Scientist: The binder covers a patch of helices and loops on ClpS, the ATP-dependent Clp protease adapter from Pseudomonadota.

The target sequence is: MSNWKELTESQQGTEELTKERVEEPPRYHVVLLNDDYTPMDFVVEVLRRFFNMDSEKATEIMLTIHYKGKARCGTYSAEIAETKVDQVVRYAAENQHPLQCSMEKA

The starting minibinder is: GDERRRARRRAFRRAAREVLREADRLPSDPDRPPLTDEAREMLRRLLRRARARGNVRNLRFLARVYVRRGHPREFAEILREVLR

Structure prediction before any mutation:
Amino acid sequence: MSNWKELTESQQGTEELTKERVEEPPRYHVVLLNDDYTPMDFVVEVLRRFFNMDSEKATEIMLTIHYKGKARCGTYSAEIAETKVDQVVRYAAENQHPLQCSMEKA
Amino acid sequence: GDERRRARRRAFRRAAREVLREADRLPSDPDRPPLTDEAREMLRRLLRRARARGNVRNLRFLARVYVRRGHPREFAEILREVLR
């Protein structure tokens, strides 16, 4: 009868589960930045189009951008965050707005 | 220069009077709580920024937002304050 082996194996199993959680891939926030030129209604359109926000949420995020200087618009894997940044920057450029978008590690 | 800045200020004031007339015609939503002090300060700062730049597009958008939210009286009050 050797309970210490069972306790050791249980502790090892717990460490492996903790290790698996620590190995999750990094996530990134996509951030919109305020500027003096991009119209508020265009920012709302961007938030609805690329971040799947309804009108009320998009308006709240837009107001936050203007009042606080920036806002997080969503959190994604690195690949998806990069795609979101590219989509926003290209769309803003097509509409001749200098809207800035970046990503930050979560 | 100065003439362009004065023209932008005049256009902003004209748009503001139009917006105020529209807001004054609308009842407040009695079921909607008043704006918090933080929300009022935020709106005040946004309207001051729009005024400084003569940004009529943002002024009109902010008016639509606060009318839709049931706050035409509070919007009008703060805009009047900003214009003084």

How do they meet?

Colleague: The structures are models and the binding effects computed estimates, with no experimental test of either. Binder helix 2 lies against the target's Asp36, Leu63, His66 and Tyr67. Helix 3 covers its Met40 and Val44 and reaches the acidic Asp41, Glu56 and Glu60.

Scientist: Take the binder mutations L46I, R49M, F61M and R69N together.

Colleague: Leu46 touches target His66, and Arg49 hydrogen-bonds to that residue's backbone. Phe61 covers target Met40, Asp41, Val44 and Met62, while Arg69 pairs with Glu56 and Glu60. The mutant is a large predicted loss. It has no reliable docked position, so the cause is unclear.

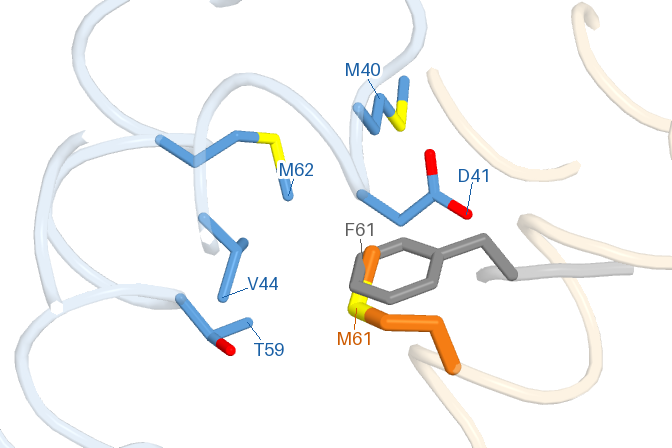
F61M near target Met40, Asp41, Val44 and Met62, with the old side chain gray, the new orange and target residues blue. Here and below, any dashes link polar atoms that lie close in one sampled model; the description keeps to bonds found in a majority of the models.

Scientist: What about L46I with R53F?

Colleague: Besides Leu46's contact with target His66, this alters Arg53, which forms a salt bridge with target Asp36. The pair is a predicted gain and becomes the working design. Ile46 reaches Leu63 as well as His66, Phe53 rests against Asp36, and binder Arg49 trades its backbone bond for the Asp36 salt bridge. Packing probably improves while the charge stays paired, though neither mutation is isolated.

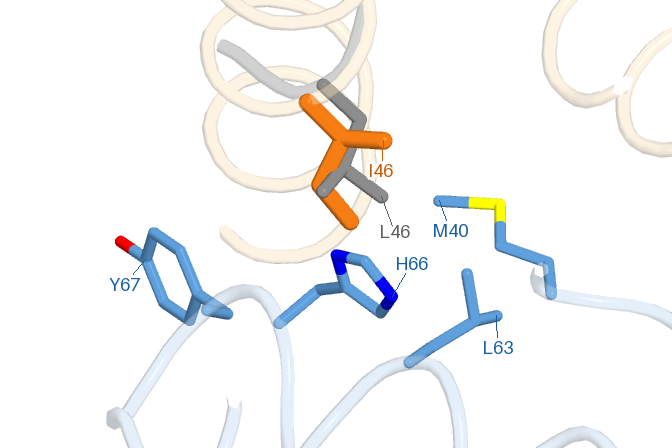
L46I beside target Leu63 and His66.

Scientist: And R57A with F61R?

Colleague: Arg57 touches target Pro39 and pairs with Asp41; Phe61 covers the Met40 patch. This scores far below the working design. Ala57 loses contact. Arg61 still touches Met40, pairs with Asp41 and hydrogen-bonds to Thr59, but leaves Val44 and Met62. Polar bonds apparently cannot replace the lost packing.

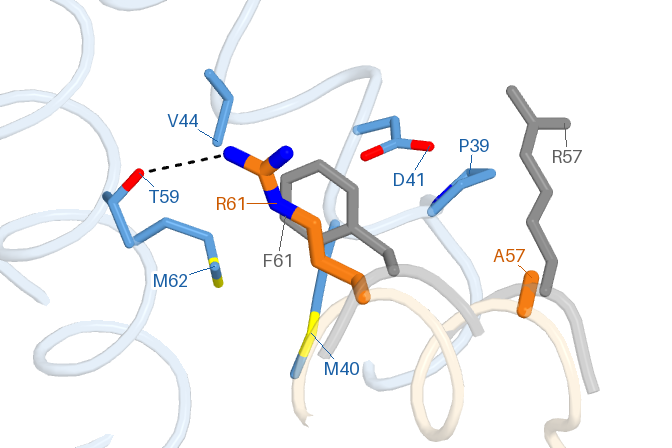
F61R and R57A near target Pro39, Met40 and Asp41.

Scientist: Suppose we reverse a charge with R49E?

Colleague: Arg49 now pairs with target Asp36, and the reversal is predicted to be severely damaging. Glu49 hydrogen-bonds to target His66 instead. Losing the salt bridge and bringing an acid near Asp36 likely outweigh that bond.

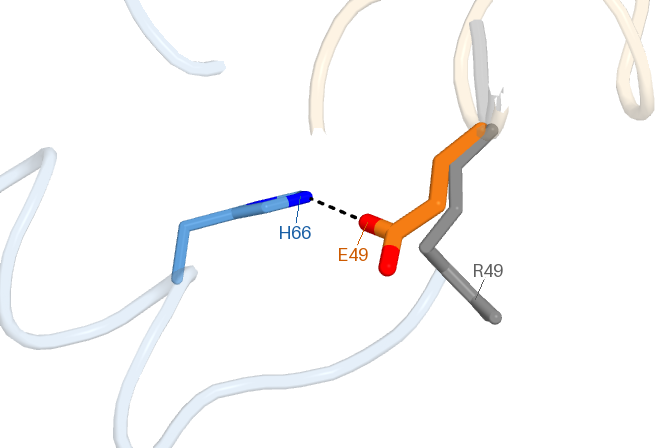
R49E near target His66, with the old binder overlaid on the new pose.

Scientist: How do E41L, M42Q, R49A and F61L fare?

Colleague: Glu41 grazes target Tyr67, Met42 lies on Leu63 and Tyr67, Arg49 pairs with Asp36, and Phe61 covers Met40. A large loss is predicted, with no dependable placement. Removing a salt bridge and weakening hydrophobic packing could both contribute.

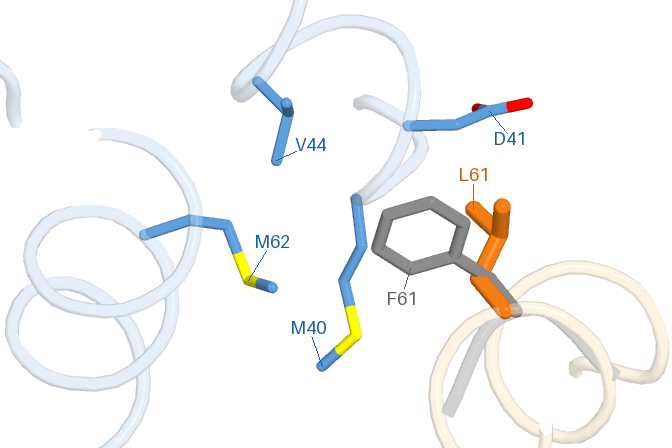
F61L near target Met40 and Val44, overlaid on the earlier pose.

Scientist: What happens with N55T and N58P?

Colleague: Asn55, in a loop, brushes target Asp36. Asn58 touches target Met40 and hydrogen-bonds to its backbone. The mutant scores far lower, and its docking is uncertain. Proline cannot donate that bond and may distort helix 3, though N55T could matter too.

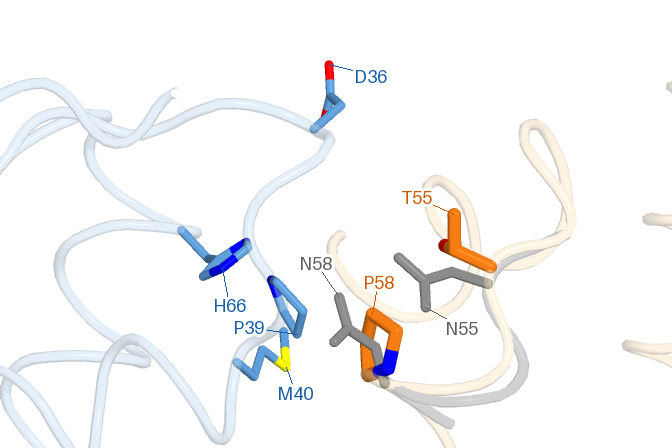
N58P and N55T near target Asp36 and Met40, overlaid on the earlier pose.

Scientist: Consider F53I, F61L, L62E and R69H.

Colleague: Phe53 rests on target Asp36, Phe61 and Leu62 on Met40, and Arg69 pairs with Glu56. Together the mutations are predicted to be very damaging, and no convincing complex emerges. A charge against hydrophobic Met40 is one possible cause.

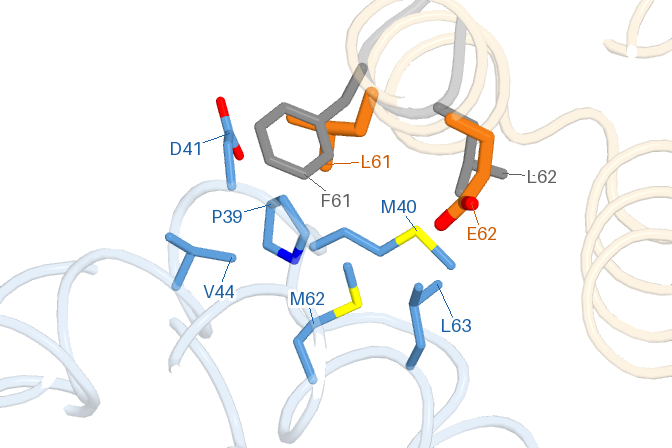
F61L and L62E around target Met40, overlaid on the earlier pose.

Scientist: And L62G alone?

Colleague: Leu62 sits against target Met40. Removing its side chain brings a large predicted loss. Gly62 makes no lasting contact, although binder Ile46 now reaches Met40 and Arg45 bonds to target Tyr67's backbone. Glycine probably leaves a cavity and loosens the helix.

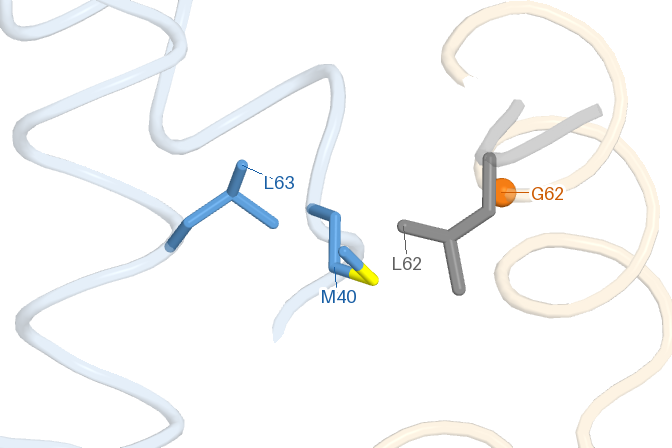
L62G near target Met40 and Leu63.

Scientist: What does R45E do?

Colleague: Arg45 leans on target Tyr67. The reversal is predicted to be tolerated, scoring about level, and is not kept. Glu45 touches the same ring, suggesting that this contact depends little on charge.

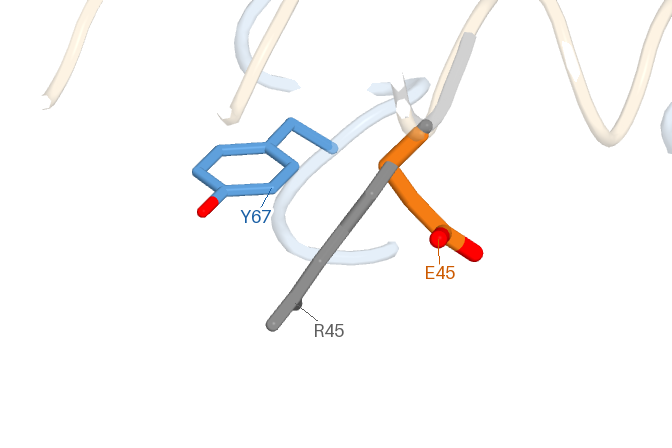
R45E beside target Tyr67.

Scientist: How about R69H by itself?

Colleague: Arg69 forms a salt bridge with target Glu56. The mutant scores below the working design. His69 has no stable partner, probably because histidine is shorter and mostly uncharged.

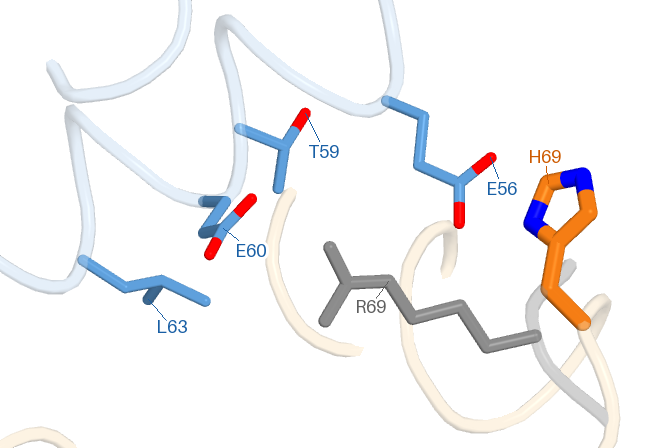
R69H near target Glu56 and Glu60.

Scientist: Now combine F53E, R57A, L62R and R69Q.

Colleague: Phe53 touches target Asp36, Arg57 contacts Pro39 and Asp41, Leu62 meets Met40, and Arg69 pairs with Glu56. The predicted loss is large, and the binder cannot be placed reliably. An acid beside Asp36, a charge beside Met40 and missing salt bridges are all plausible causes.

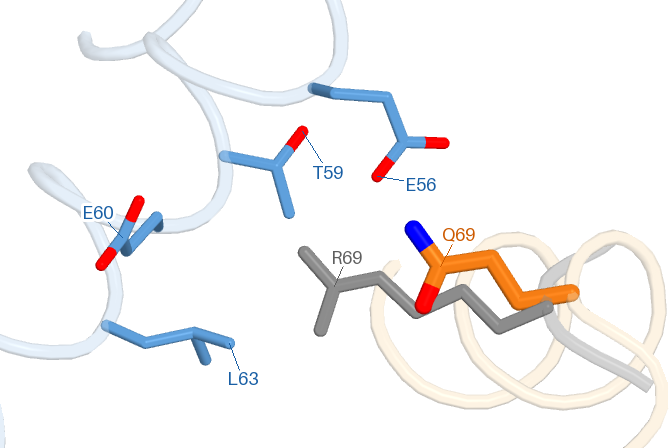
R69Q near target Glu56 and Glu60, overlaid on the earlier pose.

Scientist: What about A50L?

Colleague: Ala50, on helix 2, has no consistent target contact. Leucine is predicted to be advantageous and joins the working design. It reaches target Met40, likely filling space beside that hydrophobic side chain.

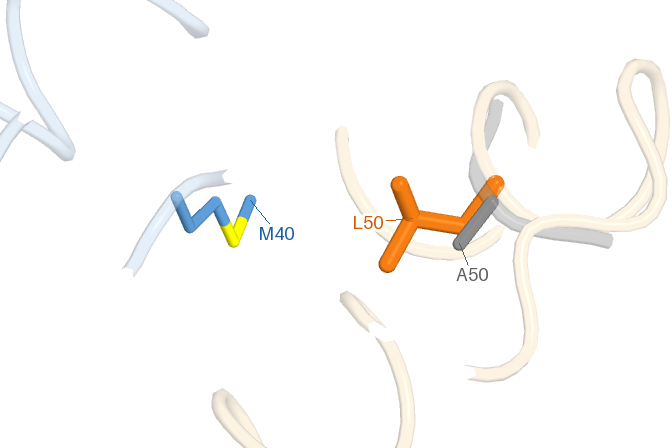
A50L beside target Met40.

Scientist: And L50W, R57H, N58M and F61R together?

Colleague: Leu50, Asn58 and Phe61 all touch target Met40, with Asn58 bonding to its backbone, while Arg57 contacts Pro39 and Asp41. This scores far below the working design, without a trustworthy pose. Crowding or the lost backbone bond might be responsible.

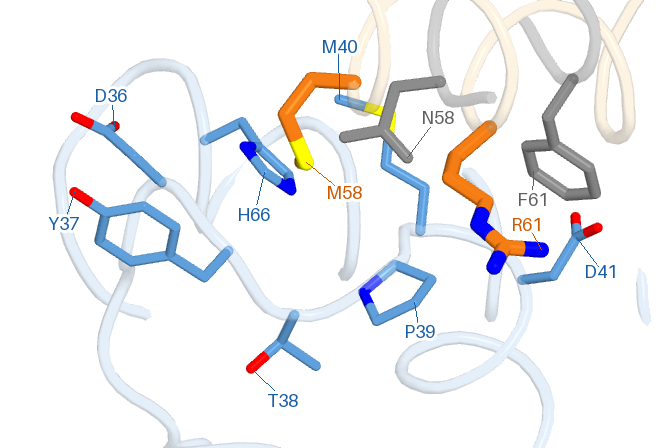
N58M and F61R near target Pro39, Met40 and Asp41.

Scientist: Where do E41N, F53P, R57M and F61M land?

Colleague: Glu41 skims target Tyr67, Phe53 meets Asp36, Arg57 contacts Pro39 and Asp41, and Phe61 covers Met40. The result is a large predicted loss with unresolved docking. Proline may disturb helix 2, but the mutations cannot be separated.

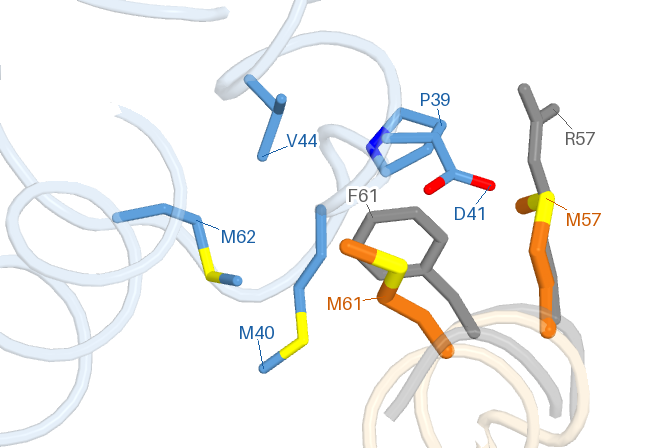
F61M and R57M near target Pro39, Met40 and Asp41.

Scientist: Does L50I change anything?

Colleague: Leu50 contacts target Met40. The mutant scores about the same, so leucine stays. Ile50 keeps the contact, suggesting that either branching pattern fits.

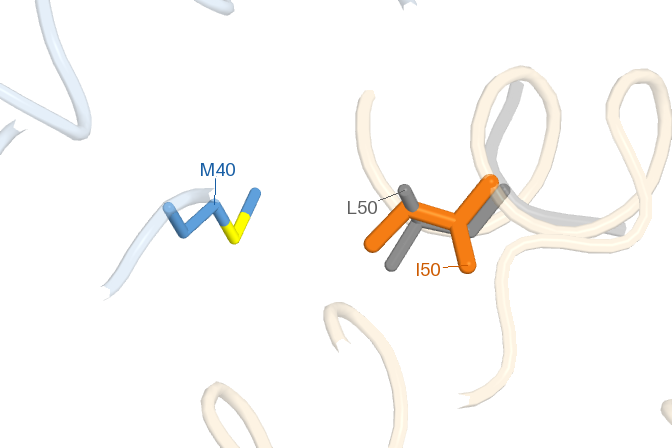
L50I beside target Met40.

Scientist: What about F61D?

Colleague: Phe61 spans target Met40, Asp41, Val44 and Met62. Aspartate is predicted to be severely damaging. It retains only the Met40 packing and sits close to the like-charged Asp41, while binder Leu50 loses Met40. Repulsion probably compounds the missing ring.

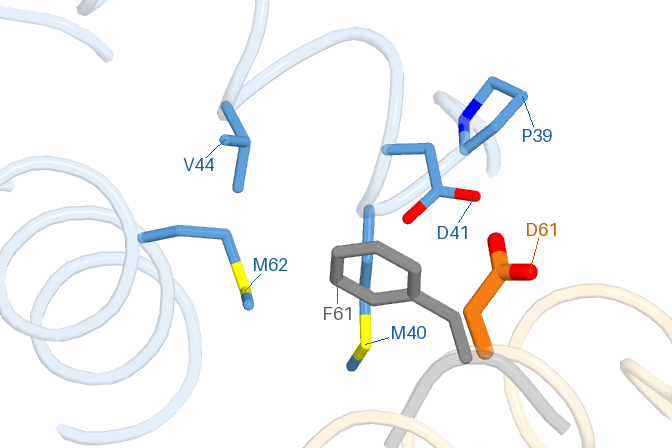
F61D near target Met40, Asp41 and Val44.

Scientist: And F61N with R68L?

Colleague: Phe61 spans that same patch, while Arg68 only grazes target Ser55 and Thr59. This scores far lower. Asn61 touches Met40 and Asp41 but misses Val44 and Met62, and Leu68 makes no lasting contact. R68L may contribute, but a neutral replacement also faring poorly suggests that the ring's hydrophobic bulk matters.

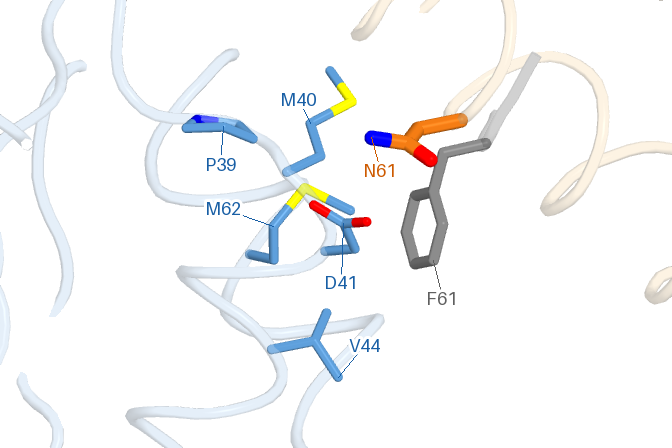
F61N near target Met40, Asp41 and Val44.

Scientist: How does R57K compare?

Colleague: Arg57 lies on target Pro39 and pairs with Asp41. Lysine is predicted to be tolerated, with no real change, and is not adopted. It keeps the Pro39 contact without the salt bridge, so that bridge seems dispensable.

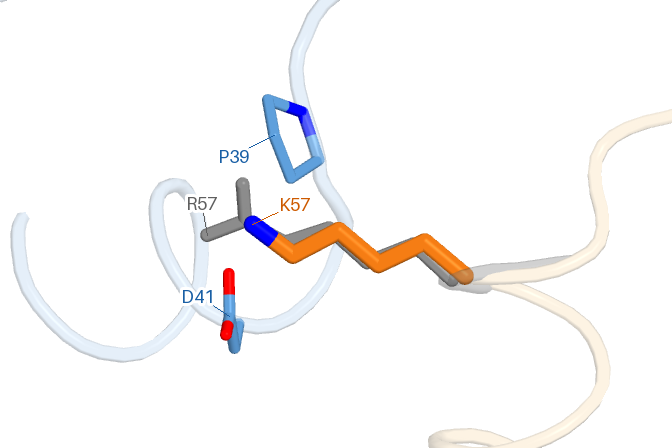
R57K near target Pro39 and Asp41.

Scientist: What about R4A, T36S, R45A and R57Y?

Colleague: Arg4 and Thr36 have no regular target contact. Arg45 leans on target Tyr67, and Arg57 contacts Pro39 and Asp41. The combination is a predicted gain and is kept. Tyr57 lies against Pro39 and Asp41 and hydrogen-bonds to the latter, while Ala45 still touches Tyr67. Binder Ile46 picks up contacts with target Leu63 and Tyr67, and Asn55 bonds to Asp36's backbone. Ala4 and Ser36 stay out of contact. Tyrosine's ring and hydroxyl plausibly suit the site, but no mutation can take sole credit.

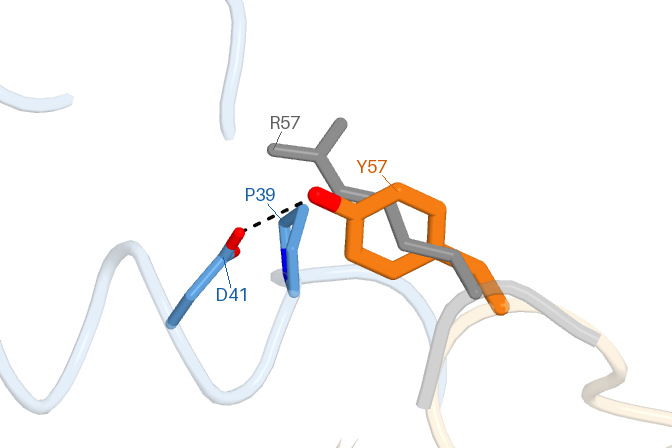
R57Y beside target Pro39 and Asp41.

Scientist: Which design comes out best?

Colleague: That one, carrying R4A, T36S, R45A, L46I, A50L, R53F and R57Y. It scores far above the start, with a confidently modelled interface.

Its sequence is: GDEARRARRRAFRRAAREVLREADRLPSDPDRPPLSDEAREMLRAILRRLRAFGNVYNLRFLARVYVRRGHPREFAEILREVLR

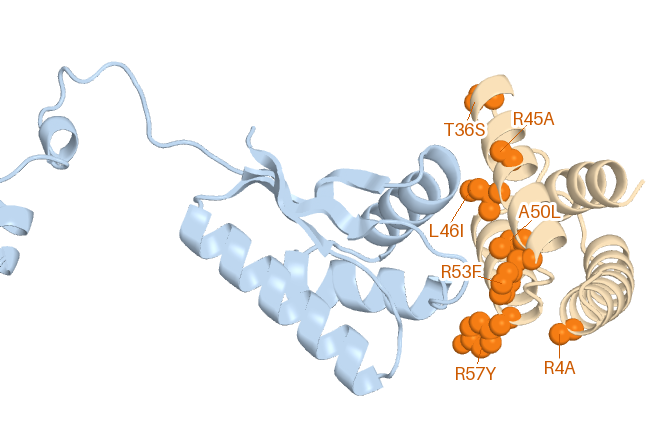
The final complex, with the target pale blue, the binder pale orange and side chains differing from the start as orange spheres.

Scientist: So what does this target want?

Colleague: The predictions favor hydrophobic packing around target Met40: binder Phe61, Leu62, and leucine or isoleucine at 50, with Asn58 bonding to the target backbone. Binder Met42 and Ile46 cover target Leu63 and Tyr67, and Val65 meets Thr59.

Around that core, they favor binder Arg49 against target Asp36 and Arg69 near Glu56 and Glu60. Aromatic rings at binder 53 and 57 fit over the target's Asp36 to Asp41 stretch, though both arrive alongside other mutations. Binder position 45 is permissive.

They disfavor acids at binder 49 or 61, small or polar replacements for Phe61, glycine at 62 and histidine at 69. Prolines in the contacting helices also look risky, although they appear only in combinations.